# A nanobody against a Streptomyces nucleotidyltransferase domain

The site on this Streptomyces nucleotidyltransferase domain-containing protein poses a problem of mixed chemistry. Acidic and basic side chains lie among aromatic rings and strand backbone, so a binder must cover nonpolar surface while finding partners for the polar groups it shields from water. All structures and binding outcomes here are computed, not measured, and may be mistaken.

Target: MITPDGARLVREHTVYSCVMGSRAFGLATAGSDTDRRGVFLAPTPLFWGFTKPPSHVEGPAEEQFSWELERFCELALRANPNVLECLHSPLVERIDATGRELVALRSAFLSRS

Starting nanobody: DVQLVESGGGLVQPGGSLRLSCAASGRTSGIYYVGWFRQAPGKAREFVVAIYNDDRTVDAVSLEGRFTISRDNAKNTVYLQINSLRPEDTAVYYCASSSREPTGPVRRPRNYDYWGQGTLVTVSS

Backbone model:
């Protein structure tokens, strides 16, 4: 049985990552936190290992928070403001093909709200 | 409507141990996570450790694992075990809870809905 490693999931399987809060909007000061939000998609073998991936991971950076993709979409469909704001961040730090598909769906999430 | 009451604070010697309790009442079935914070005189409130309702924990890296959180669901109580106490651990310790689904780091005080009154821990030098 493979025990999920949250830091490894975020490091190796993040499909989208952005900066939010004051730094994202150009209001940062020397004391401002760098709020990072991400979305990860756990590899298929992890699901077959009898252990579901966690719905979210804190870290590895102090103000970093990442959702598992399915959970992220569930929250977006329920119009969760934090998740929707994340998809509209002006400061995208990581994005792959899956992440671009997720961002492309953001207007569909808003129309459901 | 969750009420939180901390207890177990007091005067301890350096190197000692102490267990704080956070008893929850009210709508406790809706709690997603409970966290401990502390505030030393003249300093900002600081995150210590938190526990989710699925028993995952998050702790402050700077505290070197000396702080352990646990939960007894039958008593609606969360505990903070503090080991190897140092004079810099002197602070008022607060527990806090959230009934909102996690959408940000539990180390942020603004992600908590309900706060206890605090319990004082004093470590004599």

Numbering is sequential along each chain, not by an antibody scheme. The nanobody reaches the site with its CDR2 and CDR3 loops. Each candidate mutates the best design so far and is compared with it.

## CDR2 and CDR3 along the target's strands

The first candidate has valine in place of Tyr52, which hydrogen-bonds to target His56 and Glu58, and arginine in place of Gly104, which grazes target Arg37 and Phe65. Predicted affinity decreases sharply, and no reliable pose emerges. Lost hydrogen bonds or a bulky cation near target Arg37 could each be responsible.

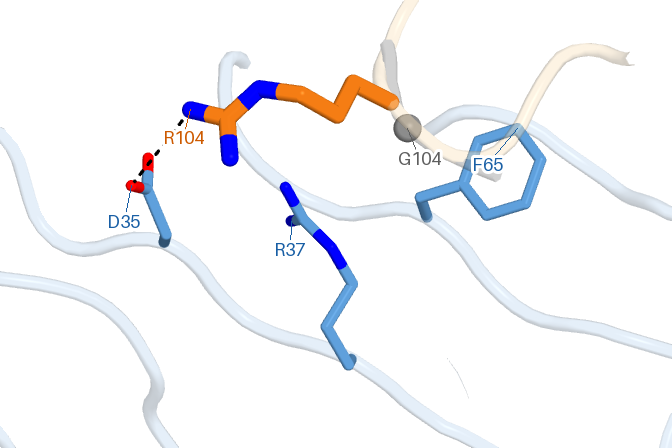
Arginine in place of Gly104 near target Asp35, Arg37 and Phe65, with the old side chain gray, the new one orange and target residues blue. The close-ups each come from a single predicted structure, whose polar contacts are dashed; the text follows the consensus of the predictions, so the two can differ.

Valine in place of Tyr52 next comes with tyrosine in place of Arg56, which hydrogen-bonds to target His56. The calculation disfavors the pair. Tyr56 lies against target His56 and Val57, but Val52 hardly reaches the target, and both positions lose their hydrogen bonds.

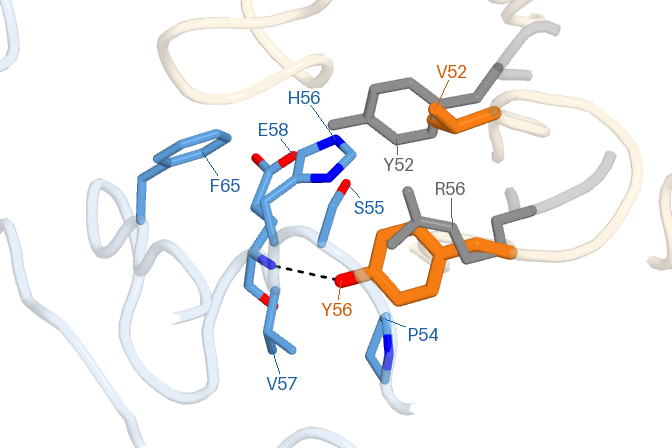
Tyrosine in place of Arg56 and valine in place of Tyr52, beside target His56, Val57 and Glu58.

Another candidate puts glycine in place of both Arg56 and Pro105, the latter resting on target Glu58, Glu63 and Phe65. It is strongly disfavored by the calculation and has no dependable pose. The glycines remove contact surface and probably loosen both loops.

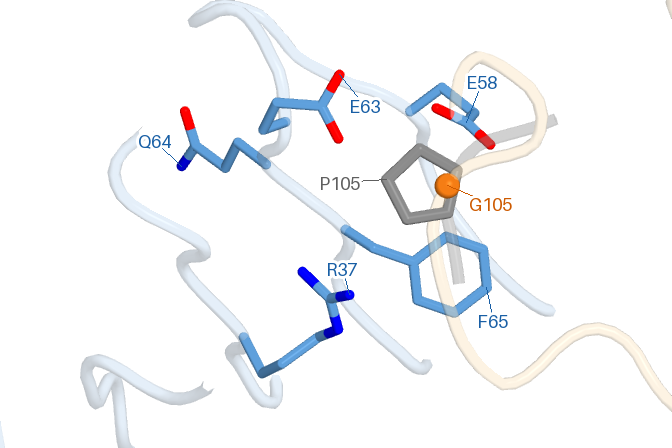
Glycine in place of Pro105, near target Glu58, Glu63 and Phe65.

Glycine in place of Ser99, which has no steady contact, accompanies alanine in place of Val106, whose backbone hydrogen-bonds to target Glu58. Predicted affinity is essentially unchanged. Ala106 keeps that bond, suggesting that the valine side chain contributes little.

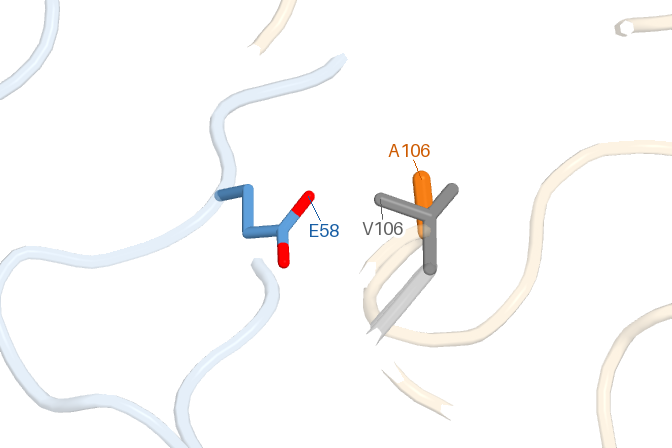
Alanine in place of Val106, beside target Glu58.

Arginine in place of Pro105 and lysine in place of Val106 alter the stretch lying over target Glu58. Predicted affinity decreases steeply, with no trustworthy pose. Charge complementarity with the nearby glutamates apparently does not suffice, perhaps because the long side chains do not fit.

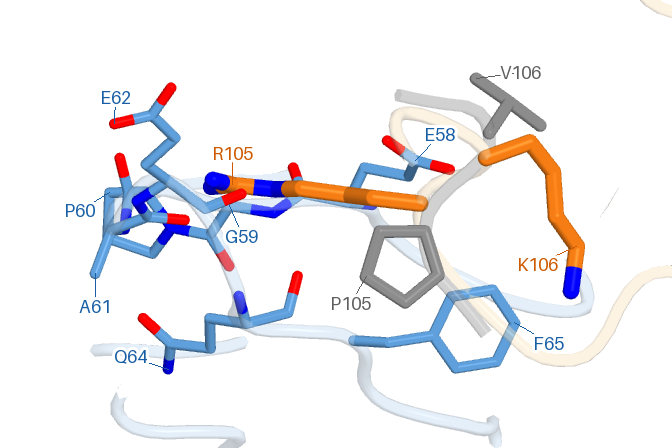
Arginine in place of Pro105 and lysine in place of Val106, laid onto the earlier design's pose near target Glu58, Glu62 and Phe65.

Serine in place of Val106 comes alone, at the same backbone contact with target Glu58. The calculation favors it, making this the best design so far. Ser106 keeps the backbone bond and also hydrogen-bonds to Glu58 through its hydroxyl, the likely source of the gain.

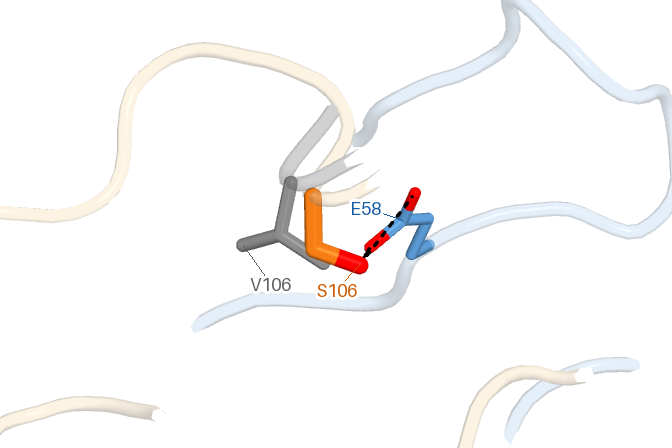
Serine in place of Val106, beside target Glu58.

## The aromatic patch and the charged rim

Tyrosine now goes in place of both Arg56, at target His56, and Thr103, which touches target Trp67 and hydrogen-bonds to target Asn82. Predicted affinity increases, and both mutations are carried forward. Tyr56 covers target Pro54, His56 and Val57 and hydrogen-bonds to the Glu58 backbone, while Tyr103 meets target Arg37, Trp67 and Asn82. Broader packing probably helps, though the credit cannot be divided.

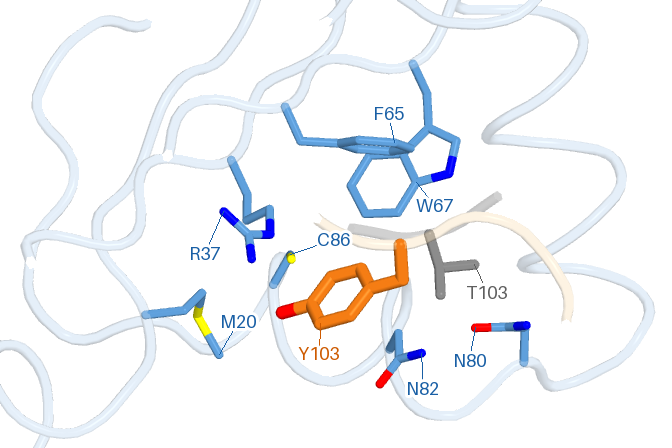
Tyrosine in place of Thr103, among target Arg37, Phe65, Trp67 and Asn82.

Histidine in place of that Tyr103 is paired with glutamine in place of Ser106, the hydrogen-bond partner of target Glu58. The result is a large decrease in predicted affinity. His103 gains a backbone bond to target Arg37 but leaves Trp67, and Gln106 keeps only its backbone bond. Either loss may matter.

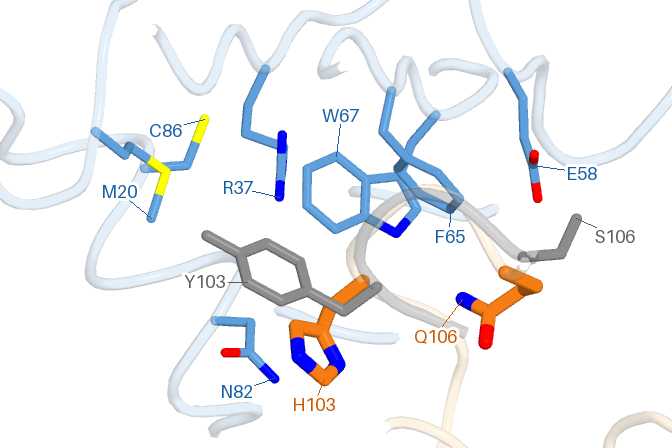
Histidine in place of Tyr103 and glutamine in place of Ser106, near target Arg37, Glu58, Trp67 and Asn82.

Next come isoleucine in place of Val58, which touches target Glu58, and aspartate in place of Glu101, which forms a salt bridge with target Arg71 and touches Leu75. The calculation strongly disfavors them. The contacts do not explain why: all persist, and Asp101 even reaches target Arg78.

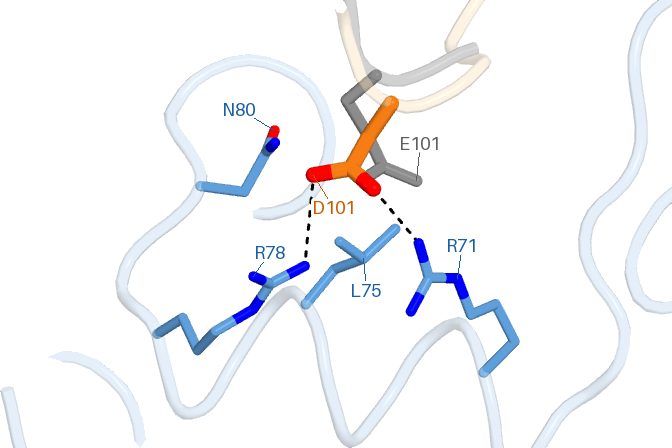
Aspartate in place of Glu101, near target Arg71, Leu75 and Arg78.

## Around target His56 and Glu58

Arginine in place of Tyr52 changes a residue that leans on target His56 and hydrogen-bonds to both it and Glu58. Predicted affinity decreases greatly. Arg52 still engages His56 but not Glu58, and binder Tyr56 loses contact with target His56 and Val57. The tyrosine ring may both place its hydroxyl and support its neighbor.

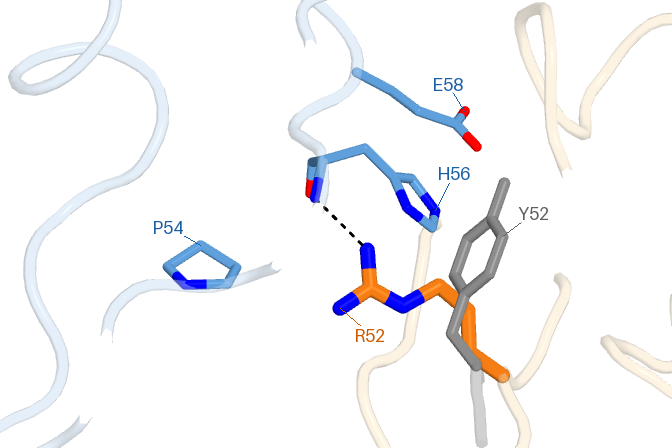
Arginine in place of Tyr52, near target Pro54, His56 and Glu58.

Tyrosine goes in place of both Val58, against target Glu58, and Arg108, which forms salt bridges with target Glu62 and Glu63. The calculation shows no clear preference, so neither is kept. Tyr58 reaches target Ile2, and the new tyrosines hydrogen-bond to the backbone of target Glu58 and Glu62, respectively. These gains may offset the lost salt bridges and reduced packing by binder Tyr56.

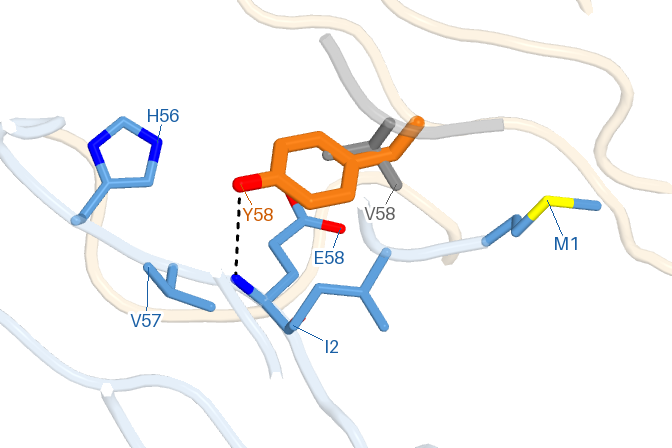
Tyrosine in place of Val58, near target Ile2, Val57 and Glu58.

Glycine in place of Tyr56 removes the ring covering target Pro54, His56 and Val57. This is heavily disfavored by the calculation. Gly56 merely brushes target Met1, and binder Asp54 loses its bond to the backbone of target Ser55. As the only mutation, it suggests that the tyrosine helps seat CDR2.

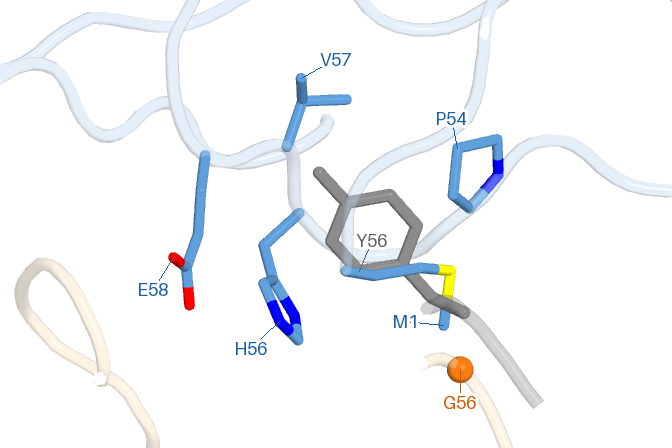
Glycine in place of Tyr56, near target Met1, Pro54, His56 and Val57.

## The CDR3 turn

Histidine in place of Pro105 alters a contact with target Glu63. Predicted affinity stays about level, and proline is retained. His105 instead touches and hydrogen-bonds to target Glu58, while binder Arg108 loses its salt bridge to target Glu62, plausibly an even trade.

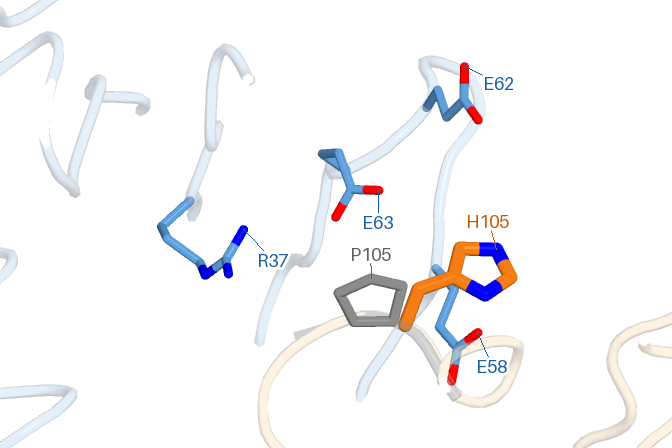
Histidine in place of Pro105, near target Glu58, Glu62 and Glu63.

Tryptophan in place of Gly104, which skims target Arg37, Glu58 and Phe65, joins tyrosine in place of Pro105, beside target Glu63. Predicted affinity decreases substantially. Tyr105 meets the target's glutamates, but Trp104 makes only glancing contact, and binder Glu101 lets go of target Arg71 and Leu75. The added bulk seems to displace the loop.

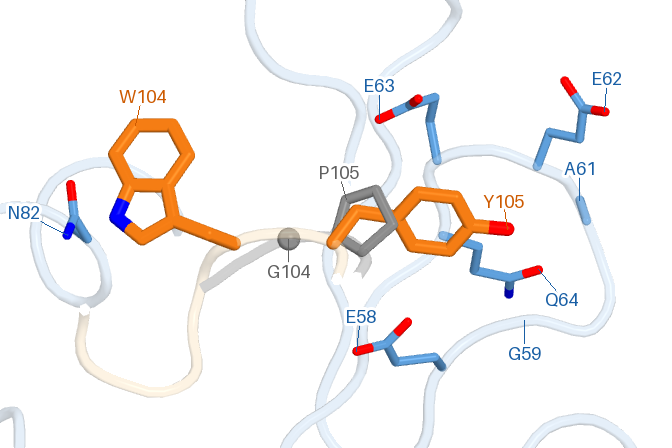
Tyrosine in place of Pro105 and tryptophan in place of Gly104, near target Glu58, Glu62, Glu63 and Asn82.

Asparagine in place of Gly104, near target Arg37 and Phe65, comes with aspartate in place of Ser106, bonded to target Glu58. The calculation strongly disfavors this candidate and finds no convincing pose. Crowding at 104 and charge repulsion at 106 are both plausible.

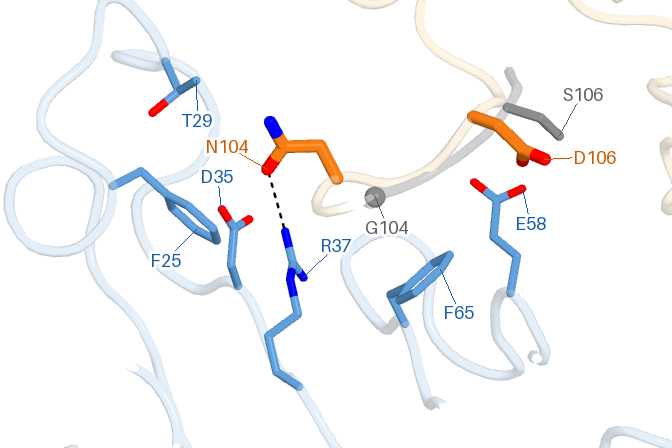
Asparagine in place of Gly104 and aspartate in place of Ser106, near target Arg37, Glu58 and Phe65.

Lysine in place of Tyr52, at target His56 and Glu58, is combined with tyrosine in place of Pro102, which nestles against target His56 and Phe65. A large decrease in predicted affinity follows, and the pose is uncertain. Both mutations disturb the surroundings of His56, so either could be the cause.

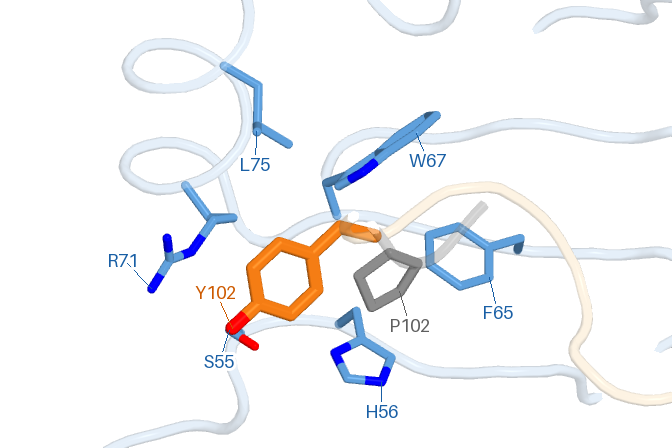
Tyrosine in place of Pro102, near target His56, Phe65 and Trp67.

Glutamate in place of Ser106 changes only the residue whose hydroxyl and backbone meet target Glu58. Predicted affinity decreases sharply, without a reliable pose. A longer, acidic side chain probably crowds and repels the target's carboxylate.

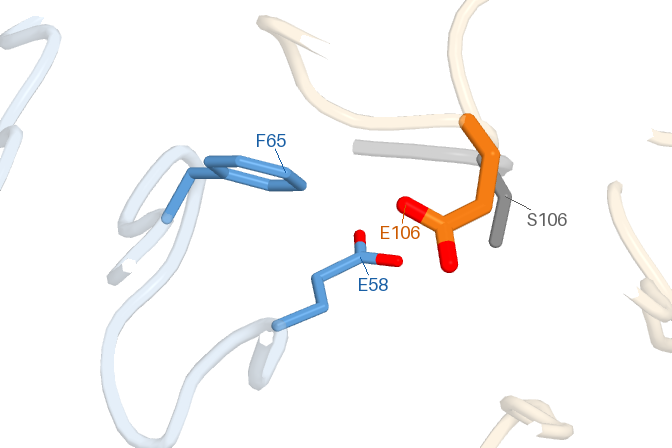
Glutamate in place of Ser106, near target Glu58 and Phe65.

Alanine in place of Gly104, lightly touching target Arg37, Glu58 and Phe65, is paired with glutamate in place of Pro109, which has no steady contact. The candidate is favored by the calculation, and both mutations are kept. Neither residue gains a contact. Binder Tyr103 trades packing against target Arg37 and Trp67 for a backbone bond to Arg37, and binder Arg108 switches from target Glu62 to Asp35. Similar shifts occur in disfavored candidates, so they do not explain the gain; loop conformation might.

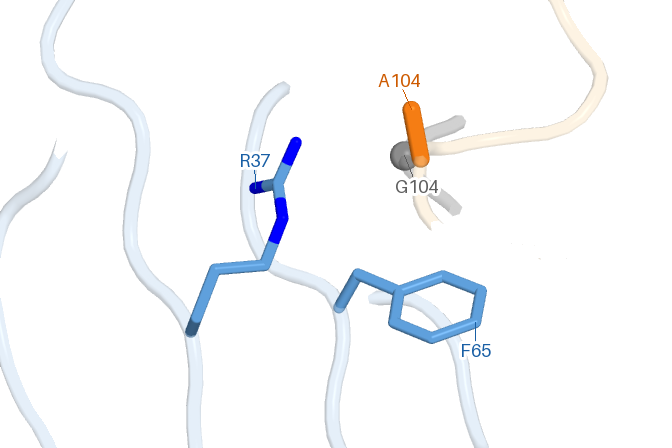
Alanine in place of Gly104, near target Arg37 and Phe65.

## The assembled interface

This last candidate is the best overall, carrying Tyr56, Tyr103, Ala104, Ser106 and Glu109. Its modelled interface is confident, and its predicted affinity is far above that of the start.

Final nanobody: DVQLVESGGGLVQPGGSLRLSCAASGRTSGIYYVGWFRQAPGKAREFVVAIYNDDYTVDAVSLEGRFTISRDNAKNTVYLQINSLRPEDTAVYYCASSSREPYAPSRRERNYDYWGQGTLVTVSS

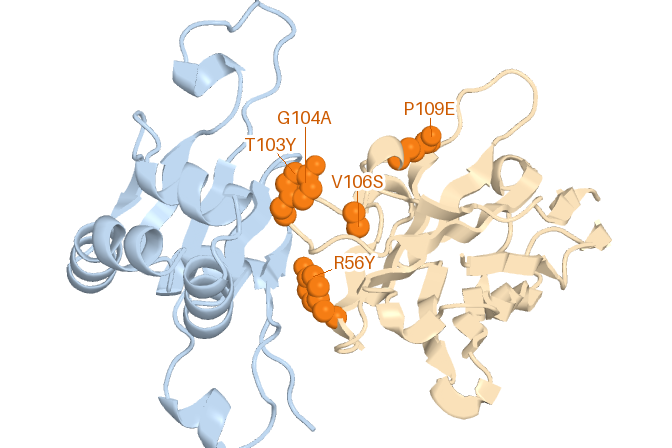
The final complex, with the target pale blue, the binder pale orange and side chains that differ from the start as orange spheres.

The predictions favor a binder that surrounds target His56 and Glu58 with rings and uncharged hydrogen-bond donors: Tyr52 for both, Tyr56 across the neighboring strand, and a small hydroxyl at 106 for Glu58. In CDR3, the preferred design has Pro102 against target His56 and Phe65, Tyr103 by target Arg37 and Asn82, and a small residue at 104. Position 105 accepts proline or histidine. At the rim, binder Glu101 pairs with target Arg71 and Arg78, and binder Arg108 with target Asp35 and Glu63, though Arg108 appears replaceable.

The predictions argue against replacing Tyr52, stripping the side chain from 56, or putting long or acidic residues at 106. Anything larger than alanine at 104 is also suspect, although those mutations never appear alone.